Fitting a helical minibinder to an RsbRD domain

Oily side chains gain from being covered, while charged ones give up water reluctantly unless a polar partner is waiting. This site, on a bacterial RsbT co-antagonist protein RsbRD N-terminal domain-containing protein, mixes the two. Tyrosines and small hydrophobic residues sit among glutamates and arginines, and a binder has to accommodate them all.

The target sequence: MLSSKLIQLVEDHWEQITRRVIGEIRRDPELAHLGQLPDSELIEWSGNIIRNLDLWLVSGRTKEIGDTYESLGRRRYQEDIPLRELVRGTQTLKAVMVDFVRSQGLHQTAVDIYAEEELDYLVGRFFDIVLYHGVKGYEEELRKESAQPGVAGAQTAGS

The starting design, a 93-residue minibinder: GDDEEKEEALEALLDEMDDVIETKLLEFDAASVEDRPAVIEEMLEELRSIRRRYKALGFEDPDDIEQFDQFDDLIRHLIAFLEEFLQRLLAAQ

The binder's first helix lies against the target's N-terminus and its T109, A110, V111 and Y114. Its third helix runs from the target loop around R61 to the helical face bearing E117, Y121 and R125. Every structure here is a model, and every effect comes from comparing computed interfaces, with nothing measured. Each round makes substitutions in the best binder so far, the template.

Round 1 makes D73->I and L74->F in the third helix. D73 forms a salt bridge with target R125, and L74 rests on target M1, Y121 and L122. The variant should, by prediction, bind far less tightly than the template. It has no reliable placement, so its contacts are unknown. Lost charge pairing or crowding by the ring could contribute, but the two cannot be separated.

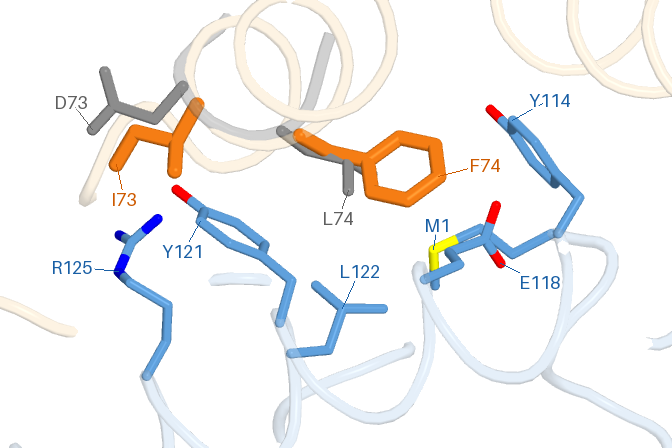
L74->F and D73->I laid onto the earlier pose near target Y121, L122 and R125, with old side chains gray, new ones orange and target residues blue. Dashes in these pictures mark polar contacts in a single prediction; a bond that most other predictions lack is treated as absent in the text.

Round 2 tries H77->Q. This third-helix histidine hydrogen bonds to target E117 and lies against target Y121. The predicted outcome is a large loss of binding, with no dependable pose. Glutamine can also donate a hydrogen bond, so the histidine's flat ring and exact geometry probably matter.

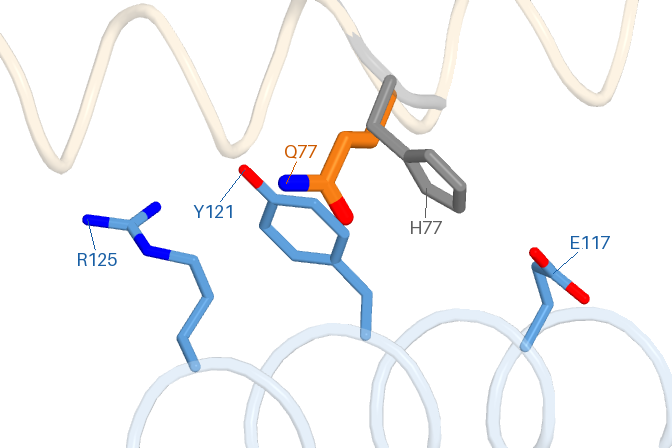
H77->Q laid onto the earlier pose beside target E117 and Y121.

Round 3 pairs D3->P and E22->L in the first helix. D3 has no lasting target contact, and E22 only grazes target L2 and V111. The computed verdict on binding: improved. P3 stays clear of the target and L22 settles against V111, although binder D18 stops packing on target M1. Leucine plausibly suits this oily spot better than a carboxylate, though the proline may also contribute. Both substitutions enter the template.

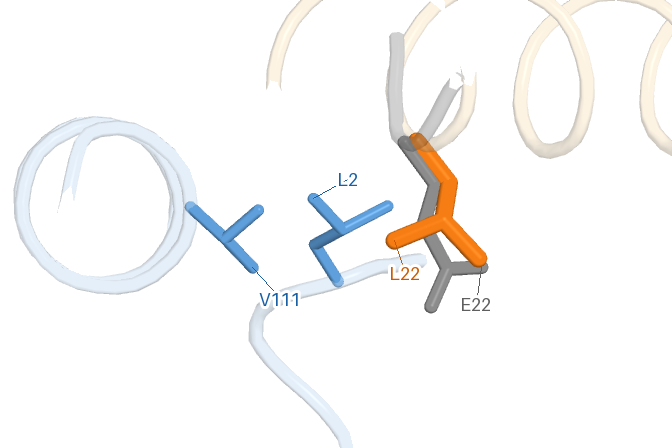
E22->L with target L2 and V111.

Round 4 combines I21->F, H77->M and L78->V. First-helix I21 touches target L2 and Y114, H77 engages target E117 and Y121, and its neighbor L78 meets target Y114 and E118. Once these are made, the binder is expected to grip more loosely than the template. It adopts a different pose, with F21 still on L2 and Y114, but M77 on target V111 and V78 on L2. Losing the histidine's hydrogen bond may help explain the shift.

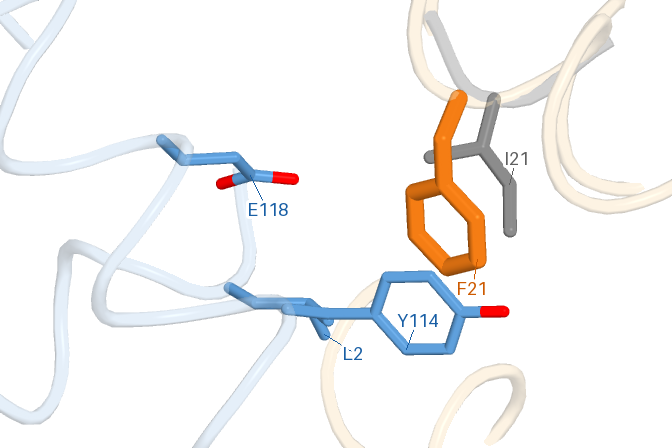
I21->F near target L2, Y114 and E118, with the old binder laid onto the new pose.

Round 5 makes L22->E, L78->A and L82->Y. L22 covers target V111, L78 touches target Y114 and E118, and L82, further along the third helix, also meets Y114. The variant is predicted to bind less tightly than the template. E22 and Y82 keep those partners, but A78 hardly reaches Y114, and binder M43 loses it. Returning a charge to V111 while reshaping the cover over Y114 could explain the decline, with no single culprit established.

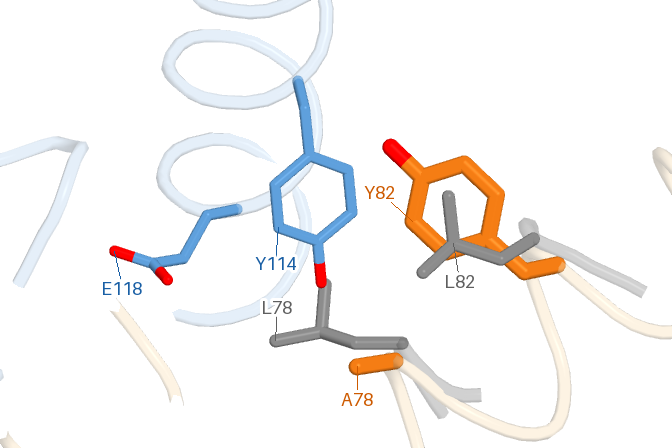
L78->A and L82->Y with target Y114 and E118.

Round 6 brings D29->A, L74->Y and H77->V. First-helix D29 sits against target T109 and A110 and hydrogen bonds to the A110 backbone. L74 touches target Y121 and L122, and H77 touches target E117 and Y121. The modelled outcome is a steep loss of binding, and no convincing pose emerges. Two hydrogen-bonding side chains disappear as a bulky ring arrives, and any of these changes could be costly.

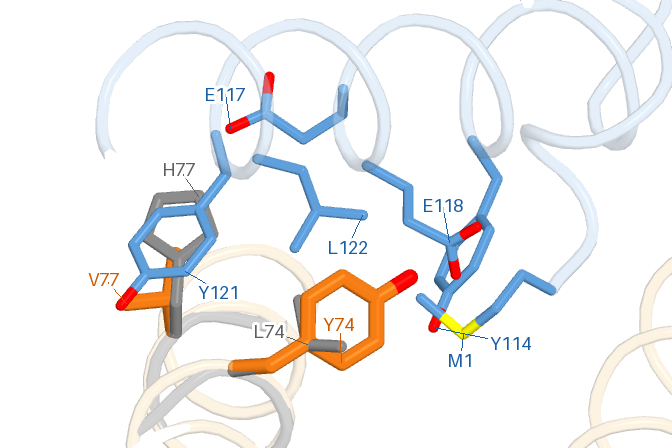
L74->Y and H77->V laid onto the earlier pose near target E117, Y121 and L122.

Round 7 tests D18->L, I21->V and D73->W. First-helix D18 hydrogen bonds to the backbone of target M1, I21 rests on target L2 and Y114, and D73 pairs with target R125. The predicted verdict on binding: much worsened. The binder cannot be placed with confidence. Leucine cannot supply the side-chain hydrogen bond, valine has less reach and tryptophan adds bulk, but their shares of the loss are unknown.

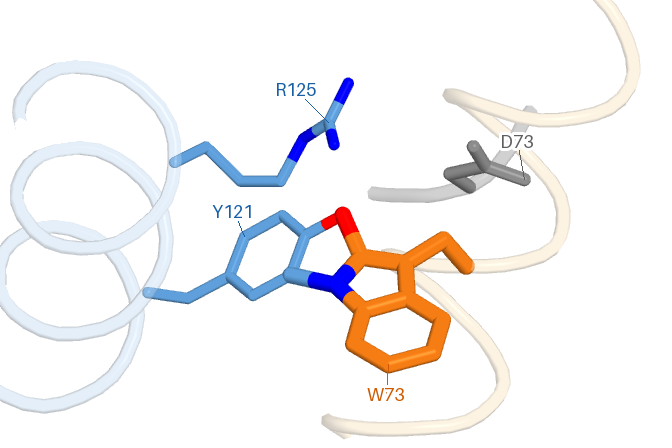
D73->W with target Y121 and R125.

Round 8 couples I21->V with H77->R, replacing the contact with target L2 and Y114 and the contact with target E117 and Y121. With both made, the computed grip is far looser than the template's, and the pose is again uncertain. Arginine might seem a natural partner for E117, but it is longer and floppier than histidine and may fit poorly. The shortened residue 21 could also be responsible.

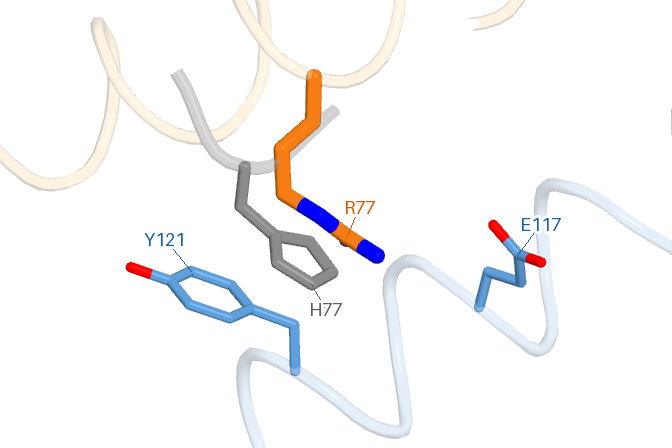
H77->R with target E117 and Y121.

Round 9 makes L26->E in the first helix and E66->K and F81->Y in the third. L26 touches target V111, E66 hydrogen bonds to target T62, and F81 leans on target E117. In the model, this variant should bind less tightly than the template. Y81 stays on E117, but E26 only brushes V111 and K66 has no steady partner. A lysine may be unwelcome so near target R61, and glutamate is probably poor cover for valine.

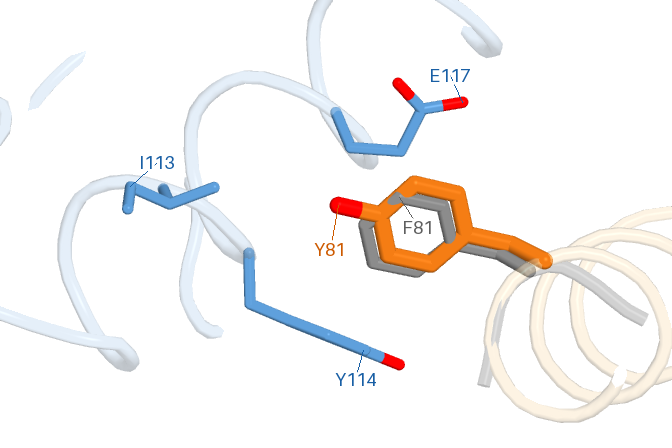
F81->Y with target I113, Y114 and E117.

Round 10 tries Q70->F, at a third-helix position that hydrogen bonds to target T62 in the template. The predicted outcome is a gain in binding. F70 spreads across target W56, S59, G60 and L122, while binder E66 picks up contacts with target R61 and the T62 backbone. Binder Q67 gives up its bond to the S59 backbone. A broad ring covering tryptophan and leucine apparently outweighs the lost hydrogen bonds. F70 joins the template.

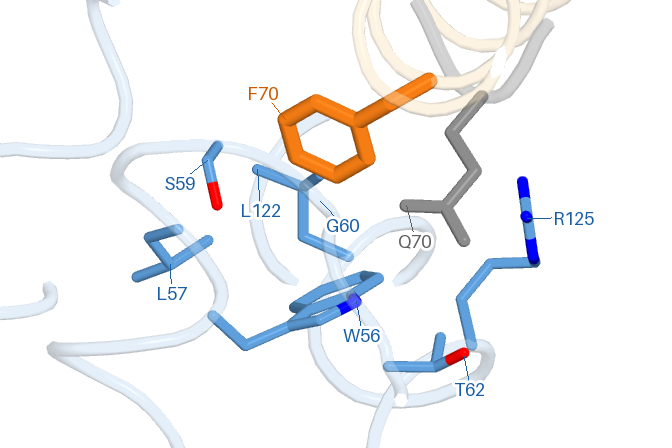
Q70->F with target W56, S59, G60, T62 and L122.

Round 11 makes L82->F, where the leucine touches target Y114. The modelled verdict on binding: sharply worsened. F82 still meets Y114, but the first helix rearranges its contacts, with I21 leaving target L2 and D29 no longer packing on target T109 and A110. Binder D18 also comes close to the like charge of target E118. The ring may be too large here, disturbing the fit elsewhere.

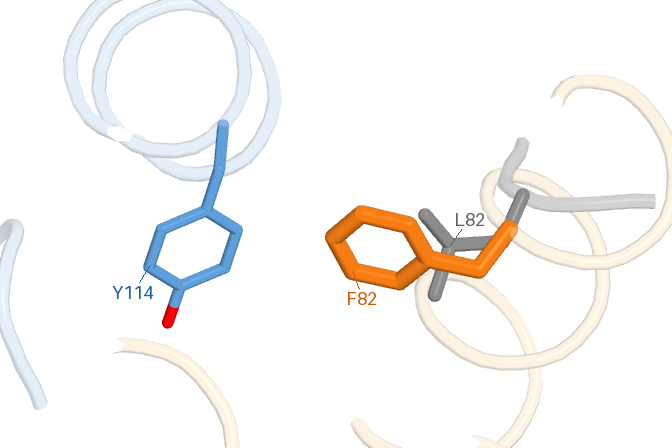
L82->F with target Y114.

Round 12 tests D29->E. The aspartate touches target T109 and A110 and bonds to the A110 backbone. Once it is lengthened, the binder is expected to grip about as tightly as the template. E29 keeps the same contacts, suggesting that either acid can serve this backbone site, though a few contacts shift elsewhere. The template keeps D29.

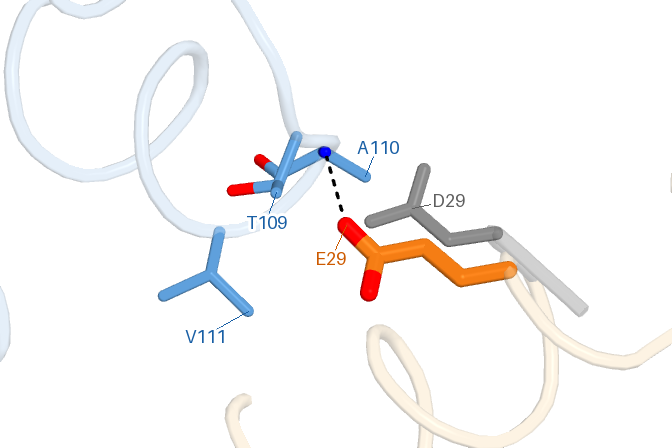
D29->E with target T109, A110 and V111.

Round 13 combines E8->A, Q67->T and L78->A. First-helix E8 has no regular target contact, third-helix Q67 rests on target S59, and L78 touches target Y114 and E118. The variant is predicted to bind more tightly than the template. T67 stays against S59 and adds hydrogen bonds to its backbone and to target R61. A8 remains out of contact, and A78 still touches Y114, though binder M43 and L82 no longer do.

A short side chain with a hydroxyl plausibly suits the loop, but no substitution is isolated. Since A78 also appears in round 5, its effect may depend on its company. All three are carried forward.

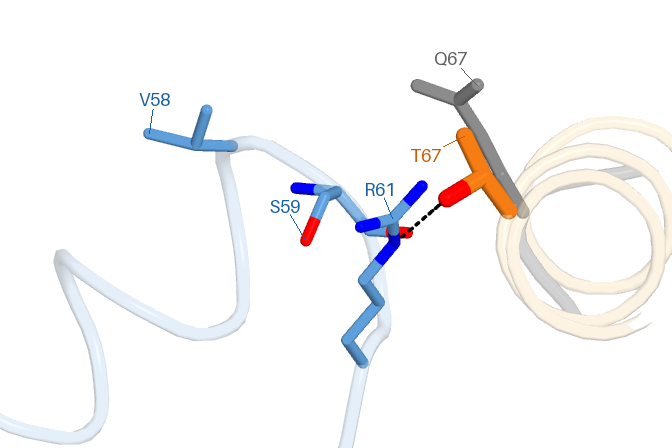
Q67->T with target V58, S59 and R61.

Round 14 makes L22->H, D63->S and F70->M. L22 covers target V111, the backbone of third-helix D63 bonds to target R61, and F70 spans target W56, L57, S59, G60 and L122. The computed outcome is a loss of binding. H22 still meets V111, but S63 loses steady contact and M70 retains only W56. Binder D64 also loses its salt bridge to R61. Thinner packing and a looser hold on the loop are both likely contributors.

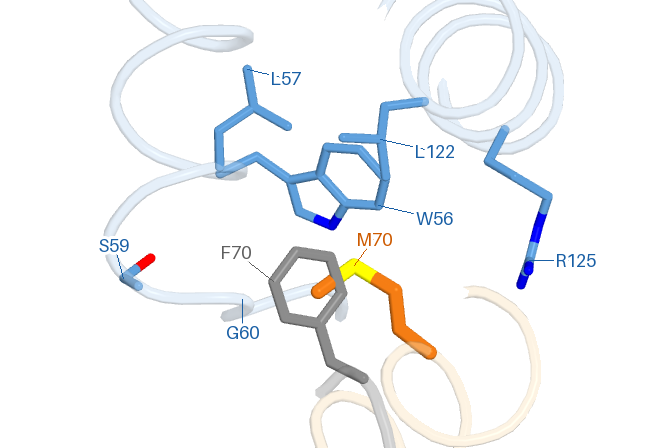
F70->M with target W56, L57, S59, G60 and L122.

Round 15 tries E84->R, at a third-helix position with no persistent target contact. The predicted verdict on binding: steady. R84 just skims target E117, probably too marginally for their opposite charges to count. The template is unchanged.

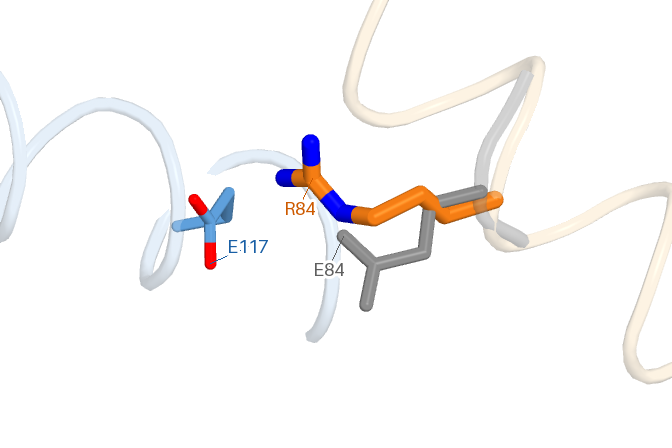
E84->R with target E117.

Round 16 brings L26->F, F70->R and L74->W. L26 touches target V111, F70 covers the patch around target W56, and L74 now meets target M1, E118 and Y121. With these in place, the modelled grip is much looser than the template's. F26 and R70 scarcely reach V111 and W56, W74 keeps only Y121, and binder D63 and D64 release target R61. A charge on the hydrophobic patch and extra bulk at 74 may together unseat the third helix.

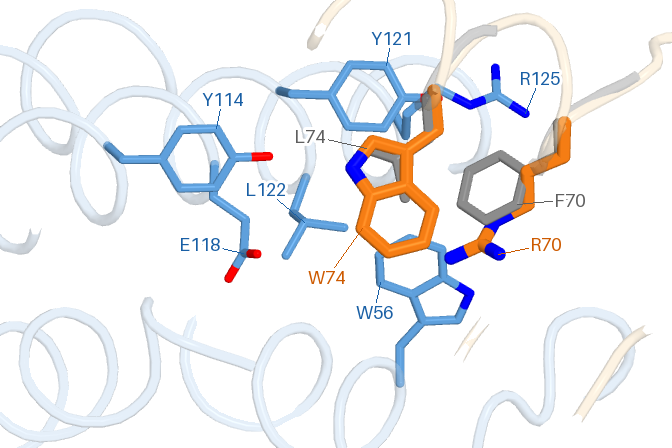
F70->R and L74->W near target W56, Y121 and L122, with the old binder laid onto the new pose.

Round 17 pairs D29->E with F70->L. D29 holds target T109 and A110, while F70 reaches from target W56 and its adjoining loop to L122. The variant is expected to bind far less tightly than the template. E29 keeps its partners, but L70 touches only W56. Binder contacts with target R61 fall away as others appear at target I129, Y132 and K136. Because D29->E alone is neutral on an earlier template, suspicion falls on L70: being oily is apparently not enough without the ring's breadth.

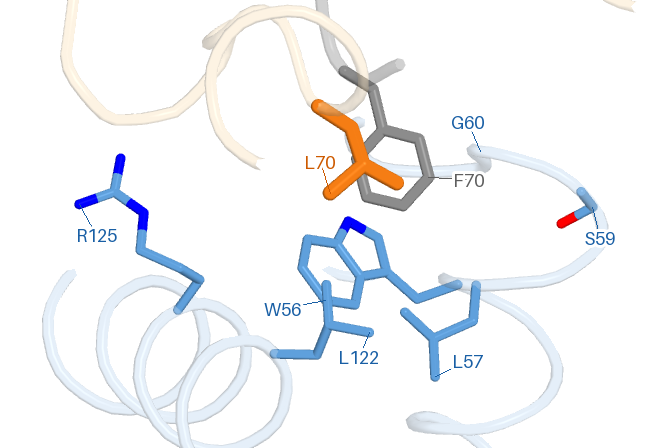
F70->L with target W56, L57, S59, G60 and L122.

Round 18 makes L26->T and D73->G. L26 touches target V111, and D73 has a salt bridge to target R125 and a backbone hydrogen bond to target Y121. The predicted outcome is no real change in binding. T26 only grazes V111, and G73 keeps the backbone bond without the salt bridge. That bridge thus looks dispensable here, so the losses in rounds 1 and 7 may owe more to bulk at 73 or to the accompanying substitutions. The template stays as it is.

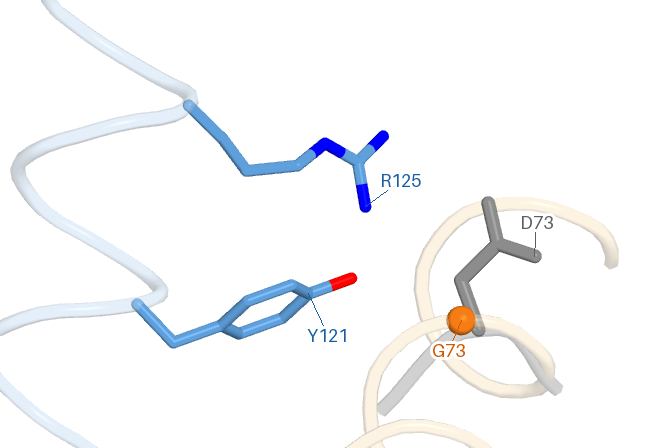
D73->G with target Y121 and R125.

The best design overall comes from round 13 and carries D3->P, E8->A, E22->L, Q67->T, Q70->F and L78->A. Its interface is modelled with confidence, and it is predicted to bind far better than the starting design.

The final sequence: GDPEEKEAALEALLDEMDDVILTKLLEFDAASVEDRPAVIEEMLEELRSIRRRYKALGFEDPDDIETFDFFDDLIRHAIAFLEEFLQRLLAAQ

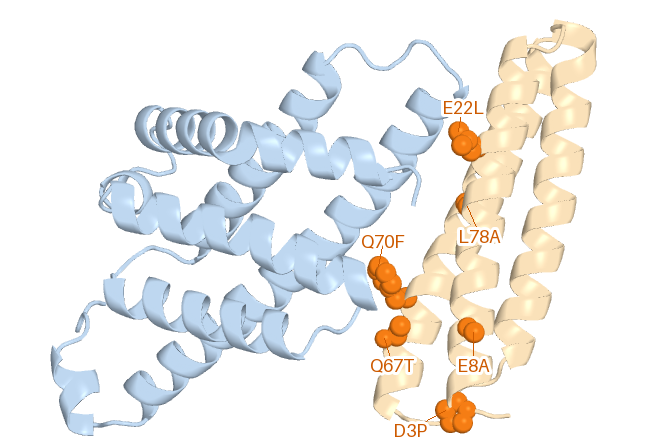
The final complex, with the target pale blue, the binder pale orange and side chains that differ from the start shown as orange spheres.

On the binder's third helix, the predictions most clearly favor phenylalanine at 70, over target W56 and L122, and histidine at 77, against target E117 and Y121. Every variant replacing either is predicted to bind worse. The favored design holds the target's S59 to T62 stretch with threonine at 67 and acids at 63, 64 and 66, and uses alanine at 78 and phenylalanine at 81 against target Y114.

On the first helix, the predictions favor aliphatic side chains at 21 and 22, alongside L25, to cover the surface formed by target L2, A110, V111 and Y114. Aspartate at 18 and either acid at 29 supply hydrogen bonds to the target backbone. Positions 26 and 73 appear to accept smaller residues, and 84 tolerates either charge.

The predictions argue against an aromatic ring at 82. They also disfavor rings at 74, large hydrophobic residues at 73, charges facing target V111 and lysine at 66, although these appear only alongside other substitutions. Overall, they favor hydrophobic side chains sized to each patch, with polar groups placed where the target offers a hydrogen bond.